Interviewer: What surface of the target does this binder cover?

Designer: A largely hydrophobic patch of helices and loops, bordered by charged side chains, on ScpB, a subunit of the SMC-Scp complex from a Chloroflexota bacterium. All structures and binding outcomes here are computed, not measured.

Interviewer: The target sequence is: MNNINNNNQIRKITEALLFVQNQPIQIKTIAKIIDTPIKNMEKIVDEISESLNDHGIKIQSGPAGIQLITIPEANEVIKTAYKLESEKPLTKATLETLAIIAYKQPVTRAEIEKVRGVSCDSHLANLRRRGLVEVTGRAEKIGRPLLFSTTQNFLSYFGLENANQLPNFANLDE

The starting minibinder, 81 residues long, is: DRDRDRDRDRDRDERDRRLLAAARRFARLFSRMYYSPEYQEAFQAALFGGRRGGRGSDEGEERYRRMRSEFWEQLAEEMRQ

This is the structural model for those sequences.
Amino acid sequence: MNNINNNNQIRKITEALLFVQNQPIQIKTIAKIIDTPIKNMEKIVDEISESLNDHGIKIQSGPAGIQLITIPEANEVIKTAYKLESEKPLTKATLETLAIIAYKQPVTRAEIEKVRGVSCDSHLANLRRRGLVEVTGRAEKIGRPLLFSTTQNFLSYFGLENANQLPNFANLDE
Amino acid sequence: DRDRDRDRDRDRDERDRRLLAAARRFARLFSRMYYSPEYQEAFQAALFGGRRGGRGSDEGEERYRRMRSEFWEQLAEEMRQ
């Protein structure tokens, strides 16, 4: 015999069930678990949703059921705190620079600039700060300029096991 | 030999132009994927699955990986053109 007979206790337990779920759950399923009418569970879910106004989590509803999610405003802070993505978006210019390095590595700054036709200092600094590009040596040329290559973090960032999985420009008929 | 050297210089310049075009395709396709609501939602589901009982990330992670796979397939297709 359950002791979940008042709506305040049902609400608290419903919140706990939503918190531990790893996927959306149907309201009818929750109602069965708690042993309460579906209409009462619908009312409880609405009350929970209203109580989460101005909170950092909210209920998301869809065809598969309901689940707790974080608010969109927190996304960038969460990414930064767990070092999952950079604080700022990579610009198209920075991404172009990254792609050139990935294909031509090991490559000097001058070689990158020859391909792009513009300076790449800020893009290299950005890519190094993000851990996507690293210095892997110095070229045997006057001035011994630095050589840049992609990192293991680059491979992880793009879901690659190794650099051989990059699309190969050799299909450009050398 | 001078003619062969000039041909090699022209071939290198052409490869550099093709490389830049491919890099621009990379940048466009990645930006489109990364800033899409679908990718951001998949990334959130993959990030926070463990806090929701340890299994909430599997579906999100699969979708996240699929979107990255599709990016590479689309890039390879565009580079053939």

How do they meet?

Designer: The binder's first helix lays Leu19, Ala23, Phe26 and Phe30 across a surface that includes target Leu95, Ile100 and Phe158. Binder Asp16 and Arg24 form salt bridges with target Lys114 and Glu96. From the third helix, Trp72 and Met79 reach the target loop around Pro167. Each round mutates the best design so far, the parent.

Interviewer: What do Arg15His, Phe26Ile and Arg52Met together do to complex formation?

Designer: It is predicted to be disfavoured, so the parent stays. Position 15 trades a salt bridge with target Glu174 for contact with Phe169. Ile26 keeps target Ala99 and gains Tyr103 but loses Leu95 and Phe158, and the binder shifts. Loop position 52 has no stable contact either way. Losing the ring or the salt bridge could be the cost.

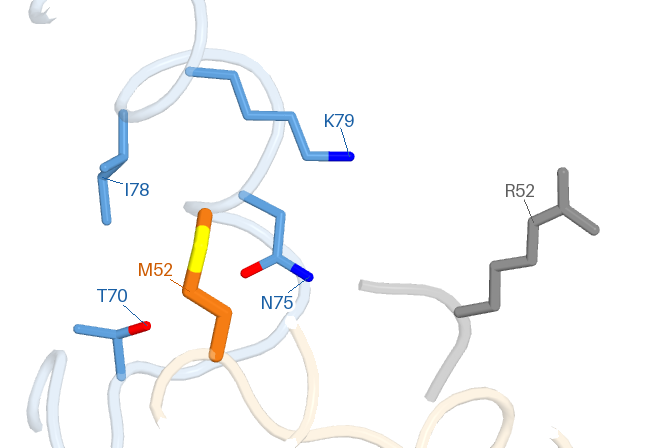
Arg52Met, with the old side chain overlaid in gray, the new one in orange, and target Thr70, Asn75, Ile78 and Lys79 in blue. In every panel, a dashed line is a polar contact in that particular model; the text follows the consensus of the predictions, so the two can differ.

Interviewer: True or false: the variant with Arg18Glu and Met79Leu binds less tightly than the parent.

Designer: False; it is predicted to bind more tightly, and becomes the parent. Arg18 only grazes target Leu172, whereas Glu18 rests against Phe169 and Ala170. Leu79 keeps methionine's contacts with target Pro167 and Phe169, and as the binder resettles, its Ala76 also meets Pro167. A closer fit to this loop may explain the gain, though neither mutation can claim it alone.

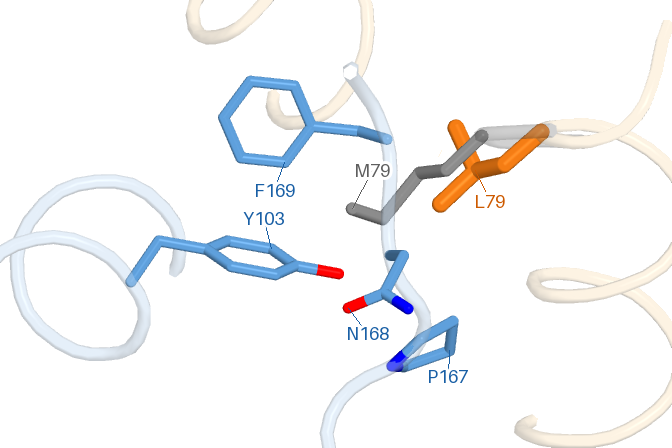
Met79Leu, with target Tyr103, Pro167, Asn168 and Phe169.

Interviewer: Any binding benefit from Arg15Phe, Gln44Arg and Gly50Gln?

Designer: No predicted benefit, no harm, so they are not kept. Position 15 moves from target Leu172 to Lys104 and Phe169. In the second helix, Arg44 gains a salt bridge with target Glu87 but sits near the like-charged Lys79. Loop position 50 stays free, and binder Asp16 loses its bridge to target Lys114. Gains and losses may cancel.

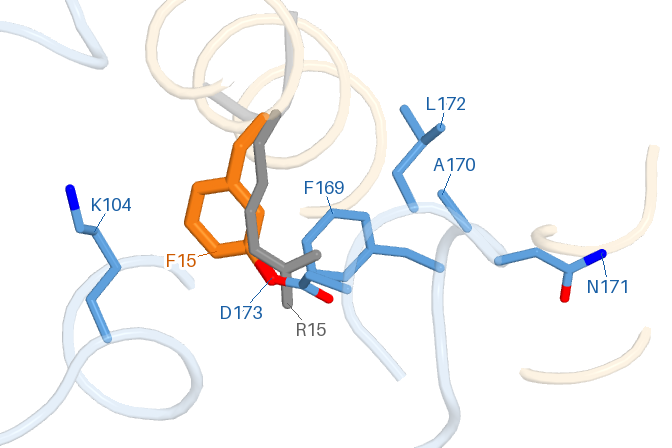
Arg15Phe, with target residues including Lys104, Phe169 and Leu172.

Interviewer: Would Ala23Trp with Phe30Tyr make the binder better?

Designer: Probably not; it looks far worse in the prediction, and the parent stands. There, Ala23 fits against target Glu96 and Ile100, and Phe30 against Leu95, Tyr157 and Phe158. The variant cannot be placed reliably, so its contacts are unknown. Tryptophan may be too bulky for alanine's space, or tyrosine's hydroxyl may suit the hydrophobic site poorly.

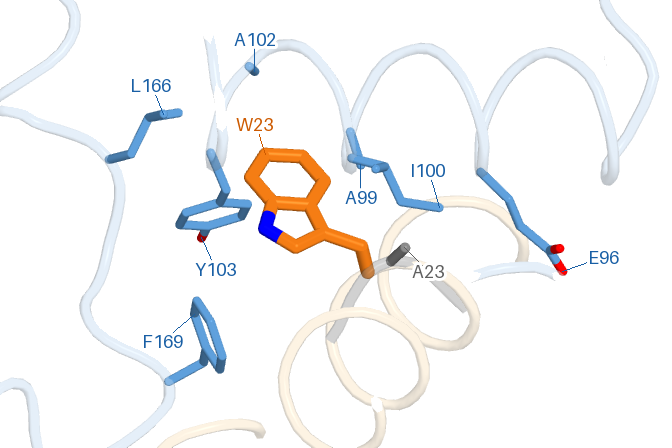
Ala23Trp laid onto the parent's pose, with target residues including Glu96, Ile100 and Tyr103.

Interviewer: Do Leu20Asn, Tyr35Phe and Phe71Leu strengthen or weaken the complex?

Designer: They are predicted to weaken it greatly, and are dropped. Position 20 moves from target Arg116 to Val115, position 35 goes from brushing Pro89 to lying against Lys92 and Leu95, and position 71 loses a faint contact with Phe158. The binder shifts, and its Asp16 loses salt bridges to target Lys104 and Lys114. The first helix seems to be displaced, but the responsible mutation is unclear.

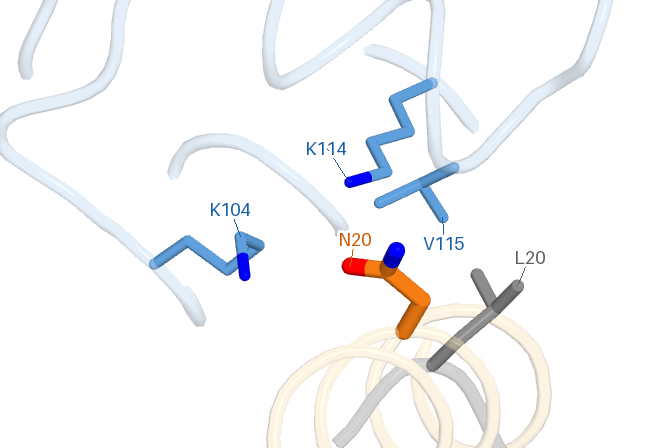
Leu20Asn, with target Lys104, Lys114 and Val115.

Interviewer: How does Ala22Tyr alone affect complex formation?

Designer: It is predicted to be disfavoured, so alanine stays. Tyrosine keeps the contact with target Phe169 and adds packing and a hydrogen bond with Tyr103. Yet the binder moves, separating its Arg15 from target Leu172 and breaking its Asp16 bridge to Lys114. The larger side chain apparently gains local contacts at the expense of the helix's overall fit.

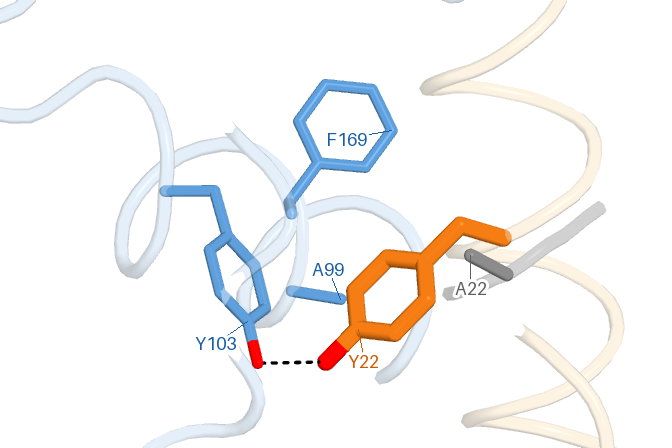
Ala22Tyr, with target Ala99, Tyr103 and Phe169.

Interviewer: True or false: Asp1Gly loosens binding.

Designer: False; predicted binding is roughly equal, and the parent is retained. Neither residue at this end of the binder makes a lasting contact with the target.

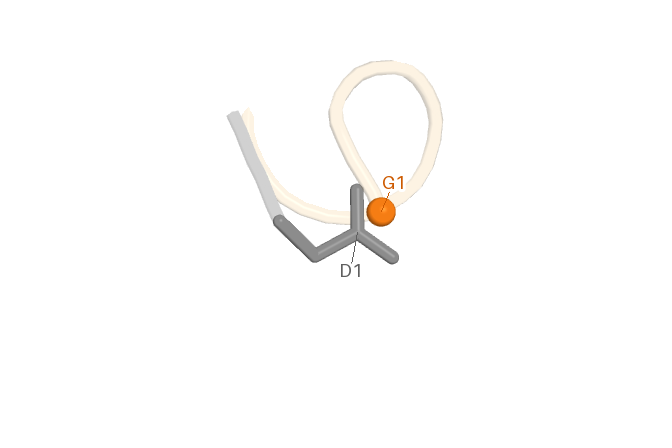
Asp1Gly, with no target residue near enough to draw.

Interviewer: Is there any benefit from Glu18Phe?

Designer: Neither benefit nor harm is predicted, so Glu18 remains. The binder shifts, and the ring lies against target Leu172 instead of Phe169 and Ala170. This position seems to accept quite different chemistry.

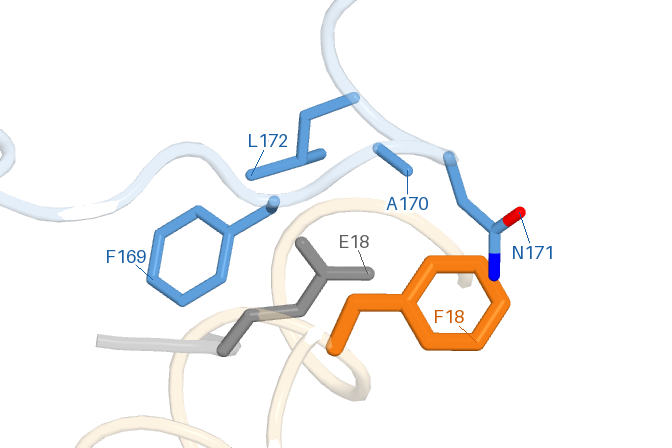
Glu18Phe, with target Phe169, Ala170, Asn171 and Leu172.

Interviewer: Would Arg12Ala and Phe43Tyr improve the binder?

Designer: Probably not; modelled binding looks unchanged, and neither is kept. Ala12 removes a positive charge near target Lys114, which should ease repulsion, while Tyr43 loses phenylalanine's contact with target Tyr157 in a shifted pose. These effects may offset each other, or both may be small.

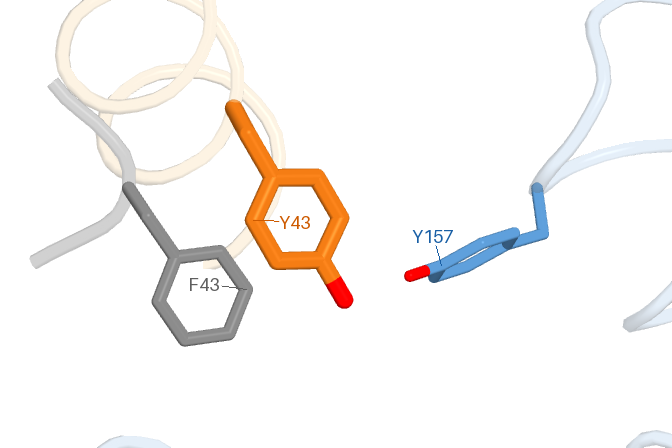
Phe43Tyr, with target Tyr157.

Interviewer: Do Tyr34Phe and Leu47Phe strengthen the complex or weaken it?

Designer: They are predicted to do neither, so the parent holds. Position 34 loses its contact with target Pro89, and position 47, previously free, just skims Leu84. As the binder shifts, its Tyr35 gains a hydrogen bond to the backbone of target Leu90, perhaps compensating.

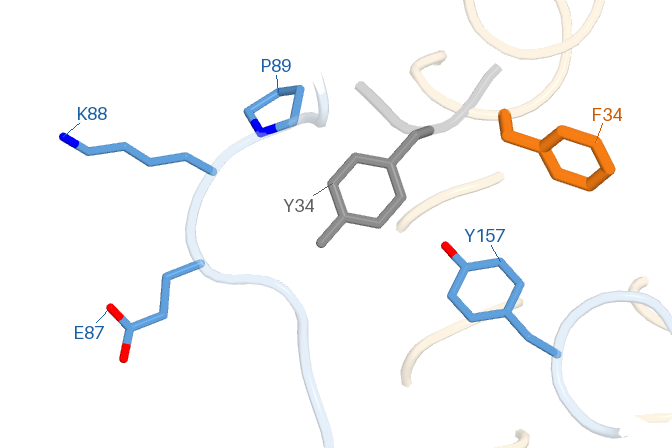
Tyr34Phe, with target Glu87, Lys88, Pro89 and Tyr157.

Interviewer: What do you predict for complex formation with Phe26Ile and Gln44Tyr?

Designer: It is predicted to be strongly disfavoured, and both are discarded. The parent's Phe26 sits against target Leu95, Ala99 and Phe158, while Gln44 has no stable partner. No trustworthy arrangement emerges for the variant. Both rounds containing Phe26Ile fare worse, suggesting that a shorter, branched side chain cannot replace the ring, although neither round isolates it.

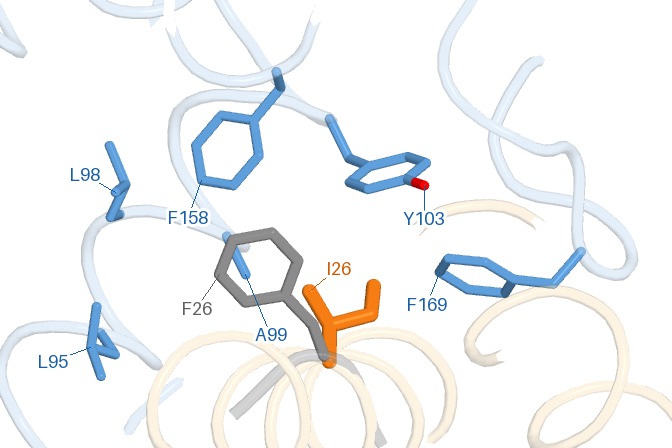
Phe26Ile, with target residues including Leu95, Ala99 and Phe158.

Interviewer: True or false: the Tyr34Gln variant binds less tightly than the parent.

Designer: False; it is computed to bind more tightly, and is the new parent. Gln34 keeps the contact with target Pro89 and adds a hydrogen bond to the backbone of Leu90, although binder Arg15 leaves target Leu172. Loops often expose backbone groups, and a flexible amide can plausibly reach this one where tyrosine and phenylalanine at position 34 do not.

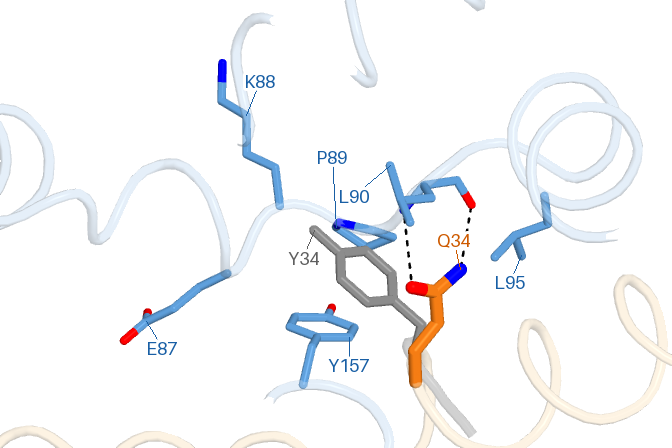
Tyr34Gln, with target residues including Pro89 and Leu90.

Interviewer: Any binding benefit from Glu18Ala, Arg51Ala and Ala76Gly?

Designer: None is predicted, and no harm, so the parent is unchanged. Ala18 still touches target Phe169, loop position 51 goes from no stable contact to grazing Pro72 and Asn75, and Gly76 retains only a trace of alanine's contact with Pro167. These look like minor changes at the margins.

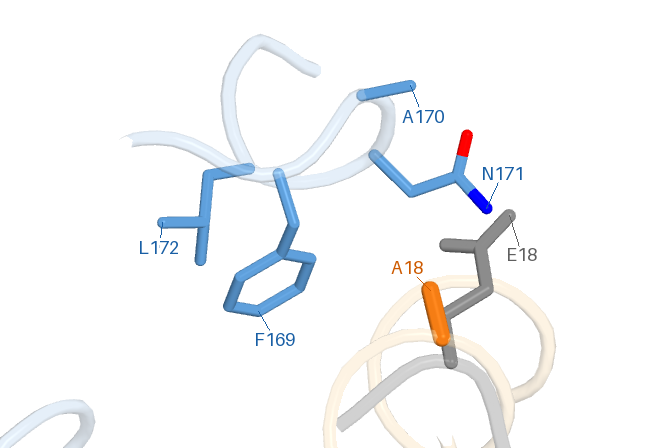
Glu18Ala, with target Phe169, Ala170, Asn171 and Leu172.

Interviewer: Would Arg32Pro, Phe43Arg and Arg51Gly make the binder better?

Designer: Probably, yes; predicted binding improves, and all three enter the parent. Phe43 merely leans against target Glu87, whereas Arg43 forms a salt bridge with it. Positions 32 and 51 have no lasting target contact before or after, and binder Ala27 loses contact with target Glu96. The charge pairing is the most visible explanation, but the other mutations could act through the binder's shape.

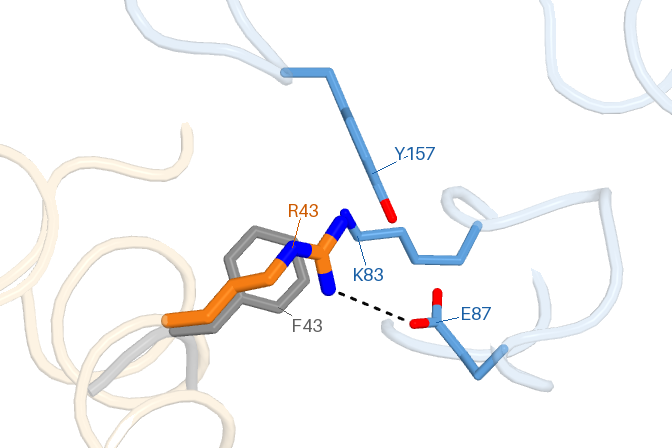
Phe43Arg, with target Lys83, Glu87 and Tyr157.

Interviewer: Does Phe30Trp strengthen or weaken the complex?

Designer: Neither, by the prediction, so Phe30 stays. Tryptophan covers the same target residues, Leu95, Tyr157 and Phe158. The site appears to accommodate a larger ring without rewarding it.

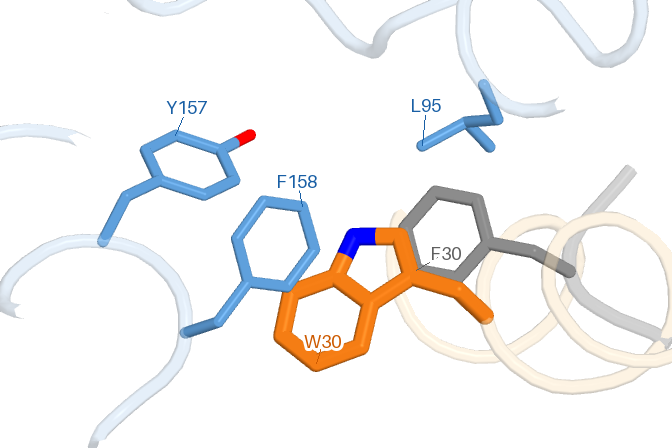
Phe30Trp, with target Leu95, Tyr157 and Phe158.

Interviewer: What happens to complex formation when Glu18Ala and Ala21Ser accompany Phe30Trp?

Designer: It is predicted to be unaffected, and none is carried forward. Trp30 again keeps the same partners, Ala18 holds target Phe169 but loses Ala170, and position 21 stays out of the interface. Binder Asp16 loses its bridge to target Lys114 without evident cost.

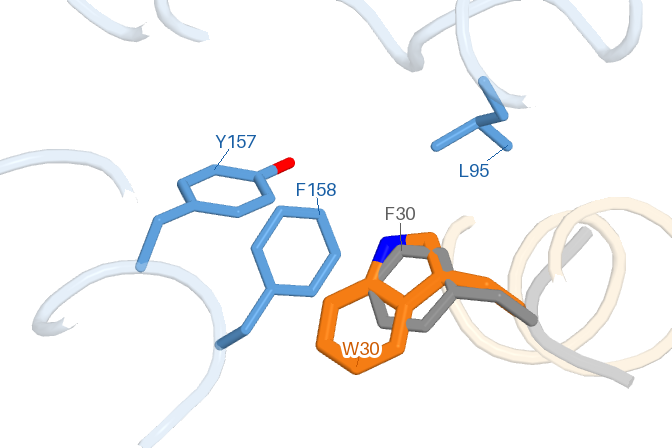
Phe30Trp in the combined variant, with target Leu95, Tyr157 and Phe158.

Interviewer: True or false: Arg55Pro makes binding less tight.

Designer: False; modelled binding is about equal, and the parent stays. Neither residue at this loop position engages the target steadily. The bridge from binder Asp16 to target Lys114 disappears again, so its loss alone probably does not explain the earlier setbacks.

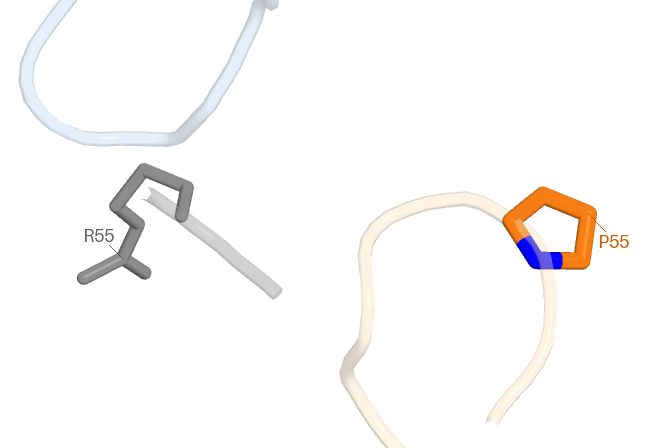
Arg55Pro, with no target residue near enough to draw.

Interviewer: Which design comes out best overall?

Designer: The one carrying Arg18Glu, Arg32Pro, Tyr34Gln, Phe43Arg, Arg51Gly and Met79Leu. It is predicted to bind far better than the start, with a confidently modelled interface. Its sequence is: DRDRDRDRDRDRDERDRELLAAARRFARLFSPMQYSPEYQEARQAALFGGGRGGRGSDEGEERYRRMRSEFWEQLAEELRQ

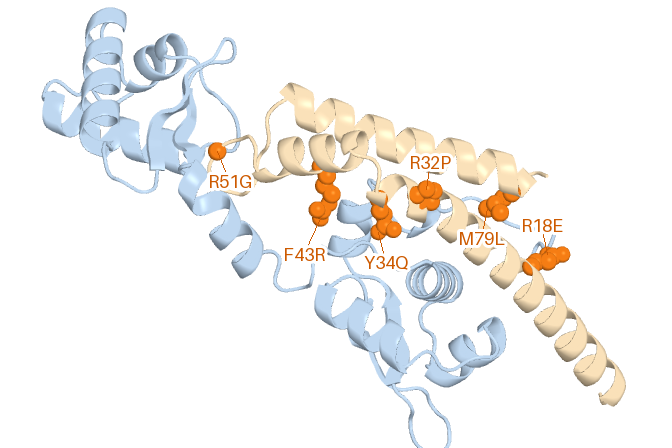
The final complex, with the target in pale blue, the binder in pale orange and side chains that differ from the start as orange spheres.

Interviewer: So what does this target want from a binder?

Designer: The predictions favour a helix with a hydrophobic face. Binder Leu19 sits among target Ile100, Tyr103, Val115 and Phe169, and aromatic rings at 26 and 30 cover target Leu95 and Phe158, with phenylalanine or tryptophan serving at 30. Small residues at 22 and probably 23 seem to let that helix lie close. From the third helix, Trp72 hydrogen bonds to the backbone of target Phe158 and joins Leu79 against target Pro167, though no round tests Trp72.

Around that core, they favour polar partners: glutamine at 34 for the backbone of target Leu90 and, less certainly, arginine at 43 for Glu87. Binder Asp16 pairs with target Lys104 and Lys114, and binder Arg24 with Glu96. Position 18 tolerates glutamate, alanine or phenylalanine, and the mutations at 1 and 55 make little difference.

The predictions argue against bulk at 22 and, from combined mutations only, against isoleucine at 26, Ala23Trp with Phe30Tyr, and Leu20Asn with Tyr35Phe and Phe71Leu. An added contact seems worth having only if the first helix still fits well.